Engineer: The target is a Cro/C1-type helix-turn-helix domain protein from an unclassified Caudoviricetes virus, possibly just one domain of it. Its sequence is: MKSNKMNIPVSINVCCAKHGKSKKEFAEFLGIKSQTLSNWLGGRTKPNIFQLEMMAAFFEMTIDEFIKIGA

The starting antibody Fv is: VH: EVQLVESGGGLIQPGGSLRLSCAASGFTFETVLMSWVRQAPGKGLEWVSVIYSEILILYADSVKGRFTISRDNSKNTLYLQMSSLRAEDTAVYYCARKTAYGLLYWGQGTMVTVSS VL: DIQMTQSPFTLSASVGDRVTITCRASQSVSNLLNWYQQKPGKAPKLLIYAVSKLQSGVPSRFSGSESGTDFTLTISSLQPEDFATYYCQQFYGFILTFGQGTKVEIK

Predicted starting complex, target first:
């Protein structure tokens, strides 16, 4: 996790904007609280692999495609 | 045009096994959530399972340990392997594509009857 | 463990009537509540998602609302094609729960 090959906050922000989805809609789909999403976006905590899969599923793309958007 | 076509239903004895298939077309199958929902005759809808990948799979408590959901993205096909079948598993089984908003596309259903 | 309780089980109404169906959640859900319509012998069809948003192609006579843990589907002027069974459904993350259904019969 010292690699710079992925940037999940950027992937989230770009995909929400690109697909016309609010951060609220995104958090509700994942079944998480707004504070959890805020912590991810601010870099205070990191999502696990299961949660990354859920993000990719929300945007209907592969997990590789989702991660690459932030890279 | 999105199409979902279930097959593999039939009459089976209690304790038996059966595999359902759902052929999908009209969308990029590998990137979407797929779900099974069942409906016993004259009863309401009951969610059974959802799959995105080998990692993201969830089951209803009523079927955990007896049913296995899977998908073959190269064949655009969703599966439900049912085992240790019981009379209460008797239902029409629907294949559905889950979007961020709900179960948007549904198949016609396939009937599973578990009876002696 | 979220349970959805619908009422009434059966409702008889005339064409033109305002019809109201209620769904109660056992605990508060965000705005992840949907309504489906199912006609005999057919698969369900998504009508309303996120409490009040109409799915594409759904007539504007359908609407949804919430008050606390109570959610309401309203048909403002019932039409002959609205004879069906209606289900509420919540999901939280990826787990889905349906209400038991409300059958709407045309007098």
């Amino acid at each position: 996790m010292k690699s710079n090959k992925m940037n999940i906050p950027v992937s989230i922000n770009v995909c929400c904007a690109k697909h016309g989805k609010s951060k609220k809609e995104f958090a509700e789909f994942l079944g998480i609280k707004s504070q959890t999403l805020s912590n991810w976006l601010g870099g205070r905590t990191k999502p696990n692999i299961f949660q990354l899969e859920m993000m990719a599923a929300f945007f209907e793309m592969t997990i590789d495609e989702f991660i690459k958007i932030g890279a | 045009e999105v199409q979902l076509v279930e097959s593999g239903g039939g009459l089976i004895q209690p304790g038996g096994s059966l595999r359902l298939s759902c052929a999908a077309s009209g969308f990029t199958f590998e990137t979407v959530l797929m779900s099974w929902v069942r409906q016993a005759p004259g009863k309401g809808l009951e969610w059974v399972s959802v799959i995105y990948s080998e990692i993201l799979i969830l089951y209803a408590d009523s079927v955990k340990g007896r049913f296995t959901i899977s998908r073959d993205n190269s064949k655009n096909t969703l599966y439900l392997q049912m085992s240790s079948l019981r009379a209460e598993d008797t239902a029409v089984y629907y294949c559905a594509r889950k979007t961020a908003y709900g179960l948007l596309y549904w198949g016609q259903g396939t009937m599973v009857t578990v009876s002696s | 463990d979220i349970q959805m309780t619908q009422s009434p089980f059966t409702l008889s109404a005339s064409v033109g009537d305002r019809v109201t169906i209620t769904c109660r959640a056992s605990q508060s859900v965000s705005n992840l509540l949907n309504w489906y319509q199912q006609k005999p012998g057919k698969a369900p069809k998504l009508l309303i998602y996120a409490v009040s948003k109409l799915q594409s192609g759904v007539p504007s006579r359908f609407s949804g609302s919430e008050s606390g843990t109570d959610f309401t589907l309203t048909i403002s002027s019932l039409q002959p094609e609205d004879f069906a069974t209606y289900y509420c459904q919540q999901f939280y993350g990826f787990i889905l729960t349906f209400g038991q259904g409300t059958k709407v019969e045309i007098k």

Where does it sit?

Analyst: On a hydrophobic, mostly helical patch formed by F29, F50, M54, A57 and F58, bordered by K21, E28, E53 and E60. Every structure and binding effect here is computed, not measured. H: and L: mark the binder's heavy and light chains, each numbered sequentially, and unprefixed residues are the target's.

Engineer: Each round builds on the incumbent, the best design so far. Do H:S53K and H:A100D together help or harm binding?

Analyst: They are predicted to harm it badly, leaving no reliable pose. H:S53 in CDR-H2 hydrogen-bonds to E53, and H:A100 in CDR-H3 rests against F58. Lysine may be too long despite its complementary charge, or aspartate may be costly to bury beside a phenyl ring.

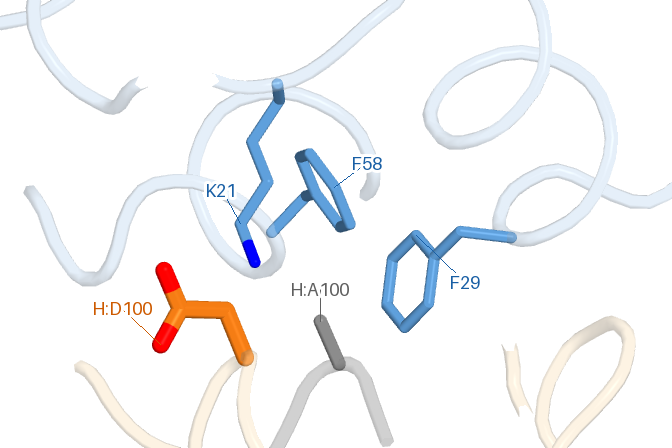
H:A100D near K21, F29 and F58, with the old side chain gray, the new one orange and target residues blue. The close-ups each come from a single predicted structure, whose polar contacts are dashed; the description keeps to bonds found in a majority of the models.

Engineer: Do H:V32F and L:F91Y leave binding better or worse?

Analyst: Far worse in the prediction, with no dependable placement. H:V32 in CDR-H1 lies against E60, and L:F91 in CDR-L3 against F29. Both replacements add bulk, so crowding is plausible, but neither is tested alone.

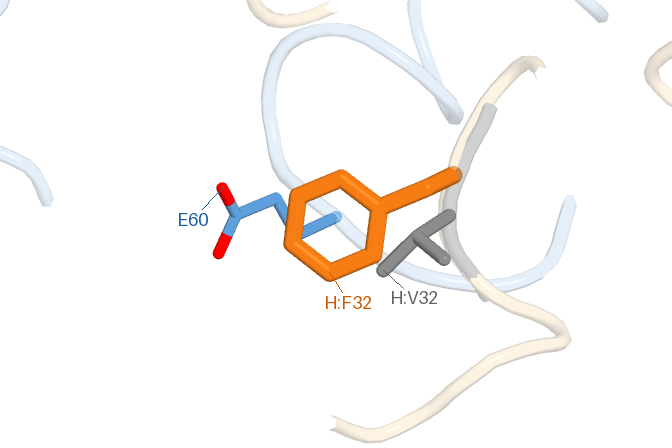
H:V32F beside E60.

Engineer: Does the H:Y52V variant hold on more tightly?

Analyst: Seemingly not; its predicted grip loosens sharply and the pose becomes uncertain. This CDR-H2 tyrosine covers E53, A56 and A57 and hydrogen-bonds to the M61 backbone. Valine lacks both the broad ring and the polar tip, which probably explains the loss.

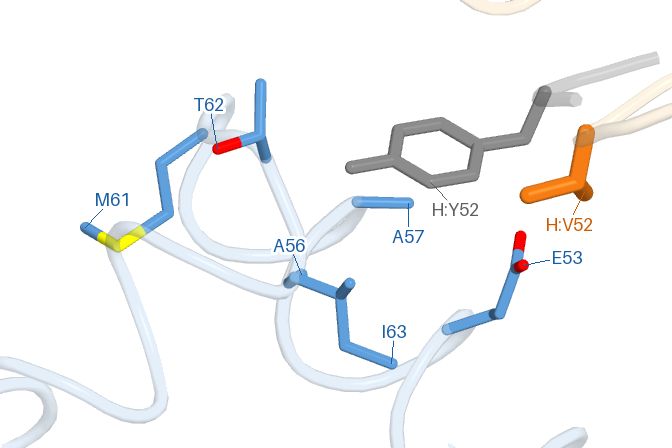
H:Y52V with E53, A56, A57 and M61.

Engineer: Is H:T31V with H:Y52N a gain-of-binding variant?

Analyst: No, it shows a large computed loss. In CDR-H1, valine touches E60 and M61 but cannot make threonine's hydrogen bond to the E60 backbone. Asparagine bonds to E53 but gives up tyrosine's packing and its link to M61. The new bond apparently cannot repay those losses.

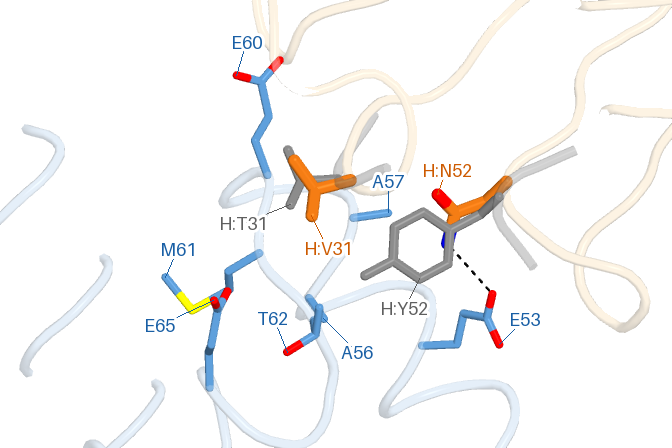
H:Y52N and H:T31V near E53, A57, E60 and M61.

Engineer: Do H:R97K and L:Y92S help or harm?

Analyst: They harm predicted binding. H:R97 in CDR-H3 forms a salt bridge with E60, which the shorter lysine only grazes, so charge alone seems insufficient. In CDR-L3, serine loses tyrosine's contact with G31. H:E30 picks up T62, without making good the difference.

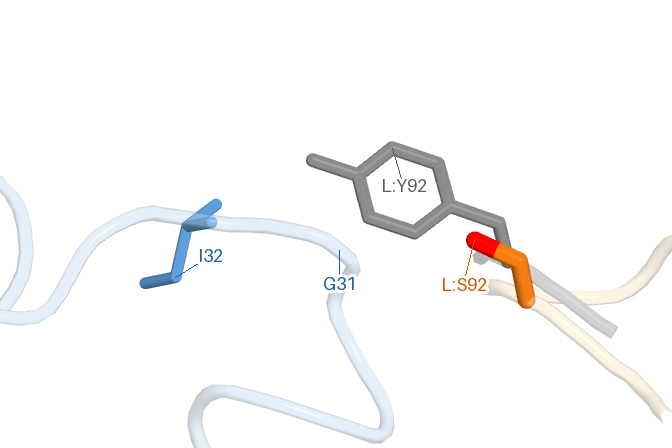
L:Y92S near G31 and I32.

Engineer: Are H:I55G and H:A100S better or worse than the incumbent?

Analyst: Much worse as modelled, without a trustworthy pose. Glycine removes the CDR-H2 side chain that meets F50 and E53, while serine brings a hydroxyl toward F58. Either could weaken hydrophobic packing.

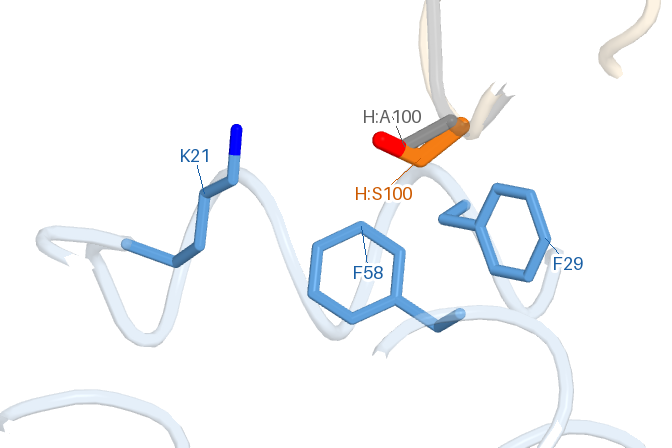
H:A100S laid onto the earlier design's pose, near K21, F29 and F58.

Engineer: Does H:L33I tighten the hold?

Analyst: Apparently not; the expected hold is far weaker, and no convincing pose emerges. H:L33 in CDR-H1 sits against A57. Isoleucine is the same size but branches next to the backbone, so shape probably matters here.

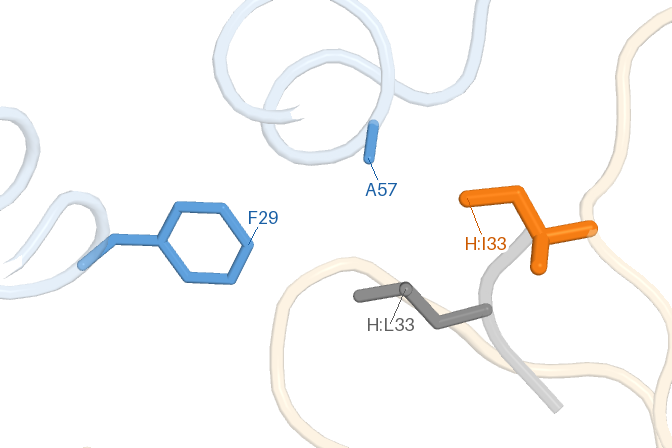
H:L33I beside F29 and A57.

Engineer: Should H:Y52Q with H:R97Y count as gaining binding?

Analyst: No, predicted binding drops steeply and the placement is unresolved. Glutamine offers no ring to cover A56 and A57, and tyrosine cannot form arginine's salt bridge with E60. Both could contribute.

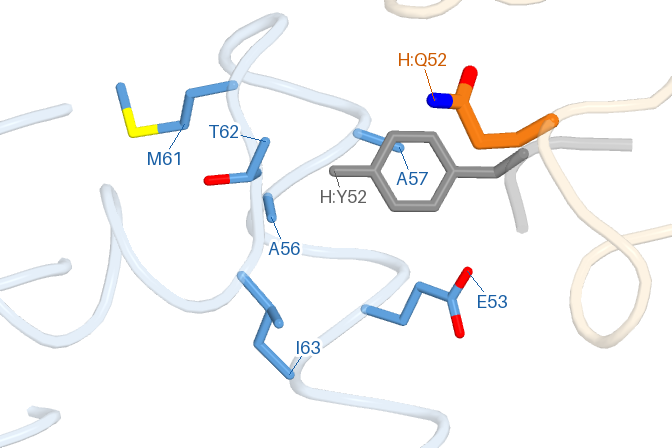
H:Y52Q with E53, A56, A57 and M61.

Engineer: Does L:F94L help or harm?

Analyst: It helps, by prediction, and becomes the incumbent. In CDR-L3, phenylalanine touches F29, M54 and A57, while leucine keeps only F29 and M54. H:L56 also loses F50. The contacts don't explain the gain, though a smaller hydrophobic group may fit more comfortably.

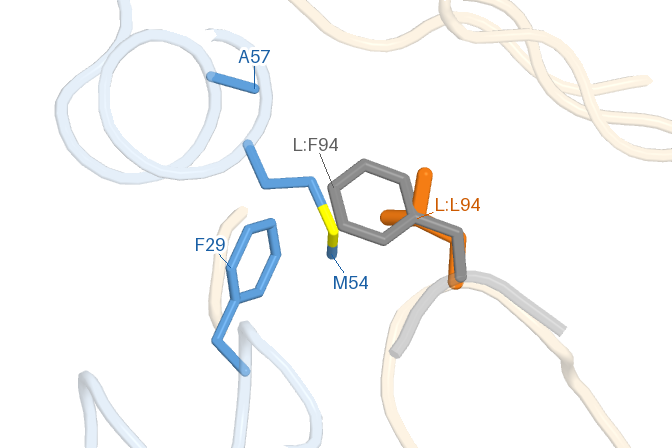
L:F94L among F29, M54 and A57.

Engineer: Do L:S30K and L:G93Y leave binding better or worse than this incumbent?

Analyst: Far worse in the model, which settles on no credible pose. L:S30 in CDR-L1 now just brushes E28. L:G93 in CDR-L3 skims E28 through G31 and M54, so a tyrosine may have no room there, although the lysine could also be responsible.

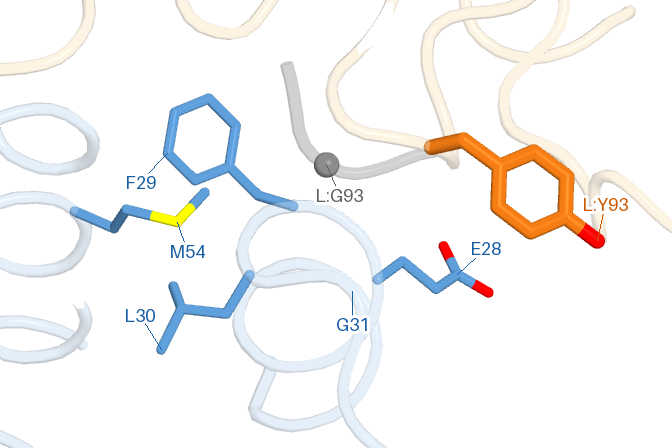
L:G93Y laid onto the earlier design's pose, near E28, F29, G31 and M54.

Engineer: Does the variant with H:Y52H and H:Y101E hold on more tightly?

Analyst: Seemingly yes; the computed grip improves, and both carry forward. Histidine keeps the packing on A56 and A57 and the bond to the M61 backbone, and now hydrogen-bonds to E53. A ring with polar atoms may supply what valine, asparagine and glutamine cannot. In CDR-H3, glutamate turns tyrosine's hydrogen bond and packing with K21 into a salt bridge. Elsewhere, H:T31 gains a backbone bond with M61, and H:E30 meets T62 while nearing the like-charged E65. The replacements' separate contributions are unknown.

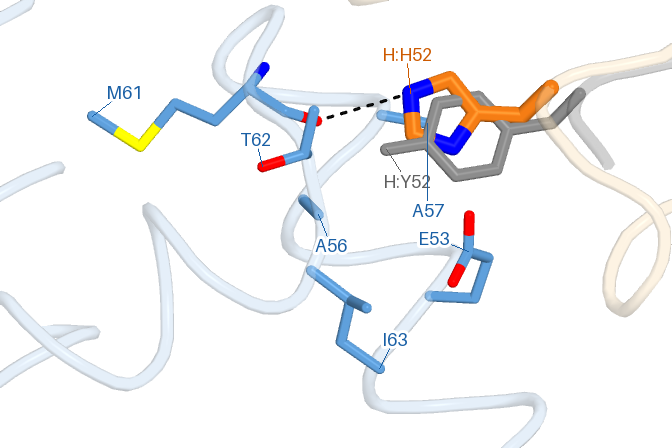
H:Y52H with E53, A56, A57 and M61.

Engineer: Is H:A100G with L:L94M a gain-of-binding variant?

Analyst: No, it is predicted to lose binding. Glycine trades the F58 contact for a backbone hydrogen bond to K21. Methionine still meets F29 and M54 and adds a backbone bond with F29. Losing alanine's methyl group, or making both sites more flexible, may outweigh the new bonds.

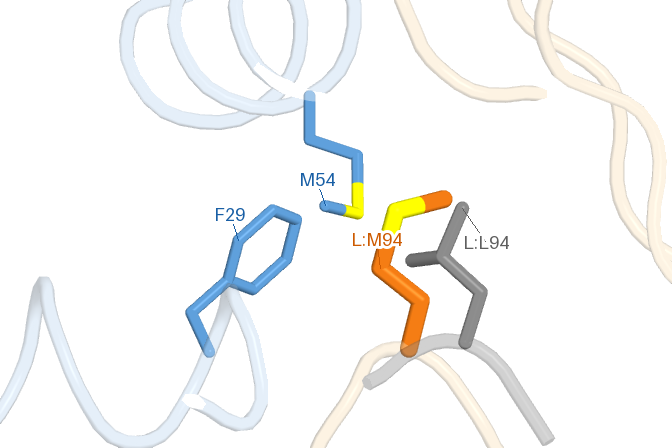
L:L94M beside F29 and M54.

Engineer: Do H:L33M and L:F91Q help or harm?

Analyst: They help predicted binding, and the pair enters the incumbent. Methionine touches F29 and A57, as leucine does by this stage, and like leucine it avoids isoleucine's branch near the backbone. L:F91 no longer has a stable target contact, and glutamine makes none. Elsewhere, H:A100 gains F29 and L:N31 bonds to E28, while H:T31 stops packing against E60. The benefit may therefore be indirect, and neither replacement can be singled out.

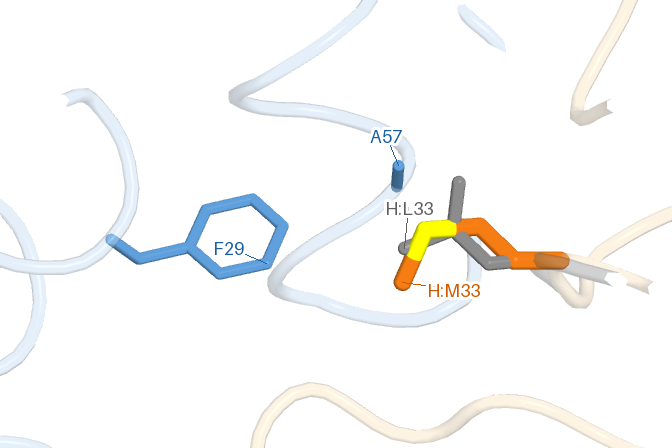
H:L33M beside F29 and A57.

Engineer: Are H:I55G and H:L56Y better or worse than the incumbent?

Analyst: Much worse by computation, with no secure pose. In the incumbent, H:I55 meets I49 and E53, and its CDR-H2 neighbour H:L56 meets F50, E53 and M54. Glycine strips away packing and tyrosine may crowd the helix. Both rounds containing H:I55G fare badly, which is suggestive, though it never appears alone.

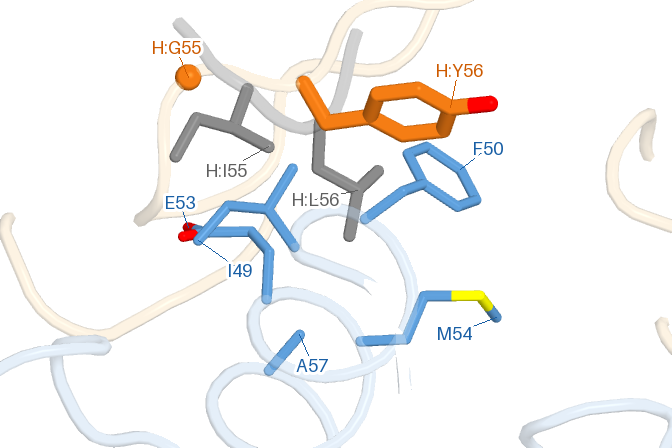
H:L56Y and H:I55G laid onto the earlier design's pose, near I49, F50, E53 and M54.

Engineer: Do L:S30G and L:N31K give a tighter hold?

Analyst: Seemingly not; the predicted grip stays similar, so the incumbent stands. Glycine, like serine, only brushes E28. Lysine exchanges asparagine's hydrogen bond to E28 for a backbone bond and packing, with no salt bridge. This looks like an even trade in CDR-L1.

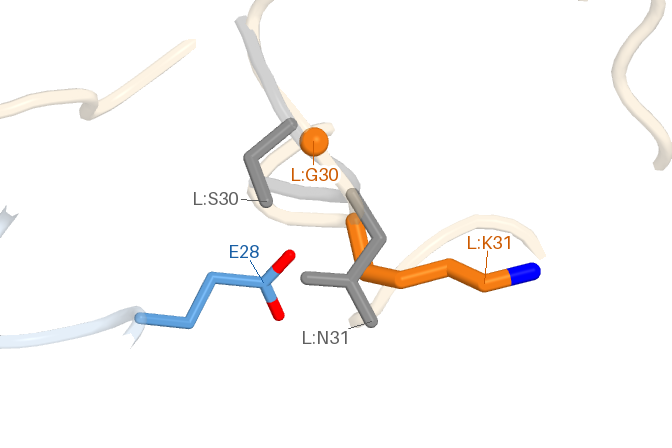
L:N31K and L:S30G beside E28.

Engineer: Which design is best overall?

Analyst: The one carrying H:L33M, H:Y52H, H:Y101E, L:F91Q and L:F94L. It is predicted to bind far better than the start, with a confidently modelled interface. Its sequence is: VH: EVQLVESGGGLIQPGGSLRLSCAASGFTFETVMMSWVRQAPGKGLEWVSVIHSEILILYADSVKGRFTISRDNSKNTLYLQMSSLRAEDTAVYYCARKTAEGLLYWGQGTMVTVSS VL: DIQMTQSPFTLSASVGDRVTITCRASQSVSNLLNWYQQKPGKAPKLLIYAVSKLQSGVPSRFSGSESGTDFTLTISSLQPEDFATYYCQQQYGLILTFGQGTKVEIK

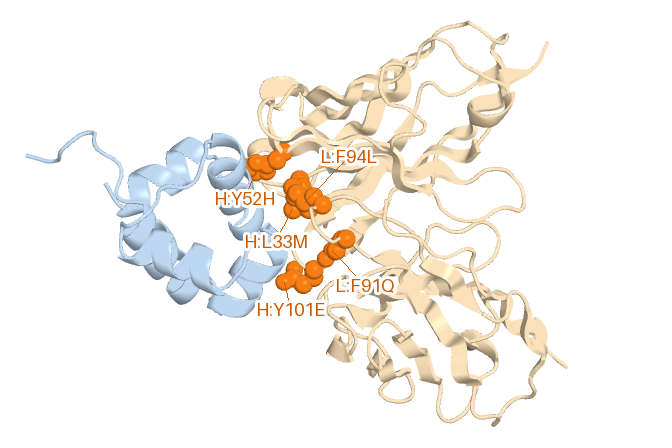
The final complex, with the target pale blue, the binder pale orange and side chains that differ from the start as orange spheres.

Engineer: What does this target want from a binder?

Analyst: The predictions favor well-fitted hydrophobic side chains in the middle: H:M33 on F29 and A57, L:L94 on F29 and M54, a small H:A100 on F29 and F58, and aliphatic H:I55 and H:L56 along the helix from I49 to M54. They also favor a hydrogen-bonding ring at H:52, lying over A56 and A57 and reaching E53 and the M61 backbone.

Around that core, the best model pairs charges: H:R97 with E60, H:E101 with K21 and the unchanged L:K53 with E25. Short polar residues add hydrogen bonds, H:T31 to the E60 backbone and H:S53 to E53, while L:Y92 covers G31.

The clearest things to avoid are valine at H:52 and isoleucine at H:33, each damaging alone in the predictions. Paired replacements argue more tentatively against extra bulk at H:32, H:56 or L:93, glycine at H:55, and replacing H:R97 or H:A100.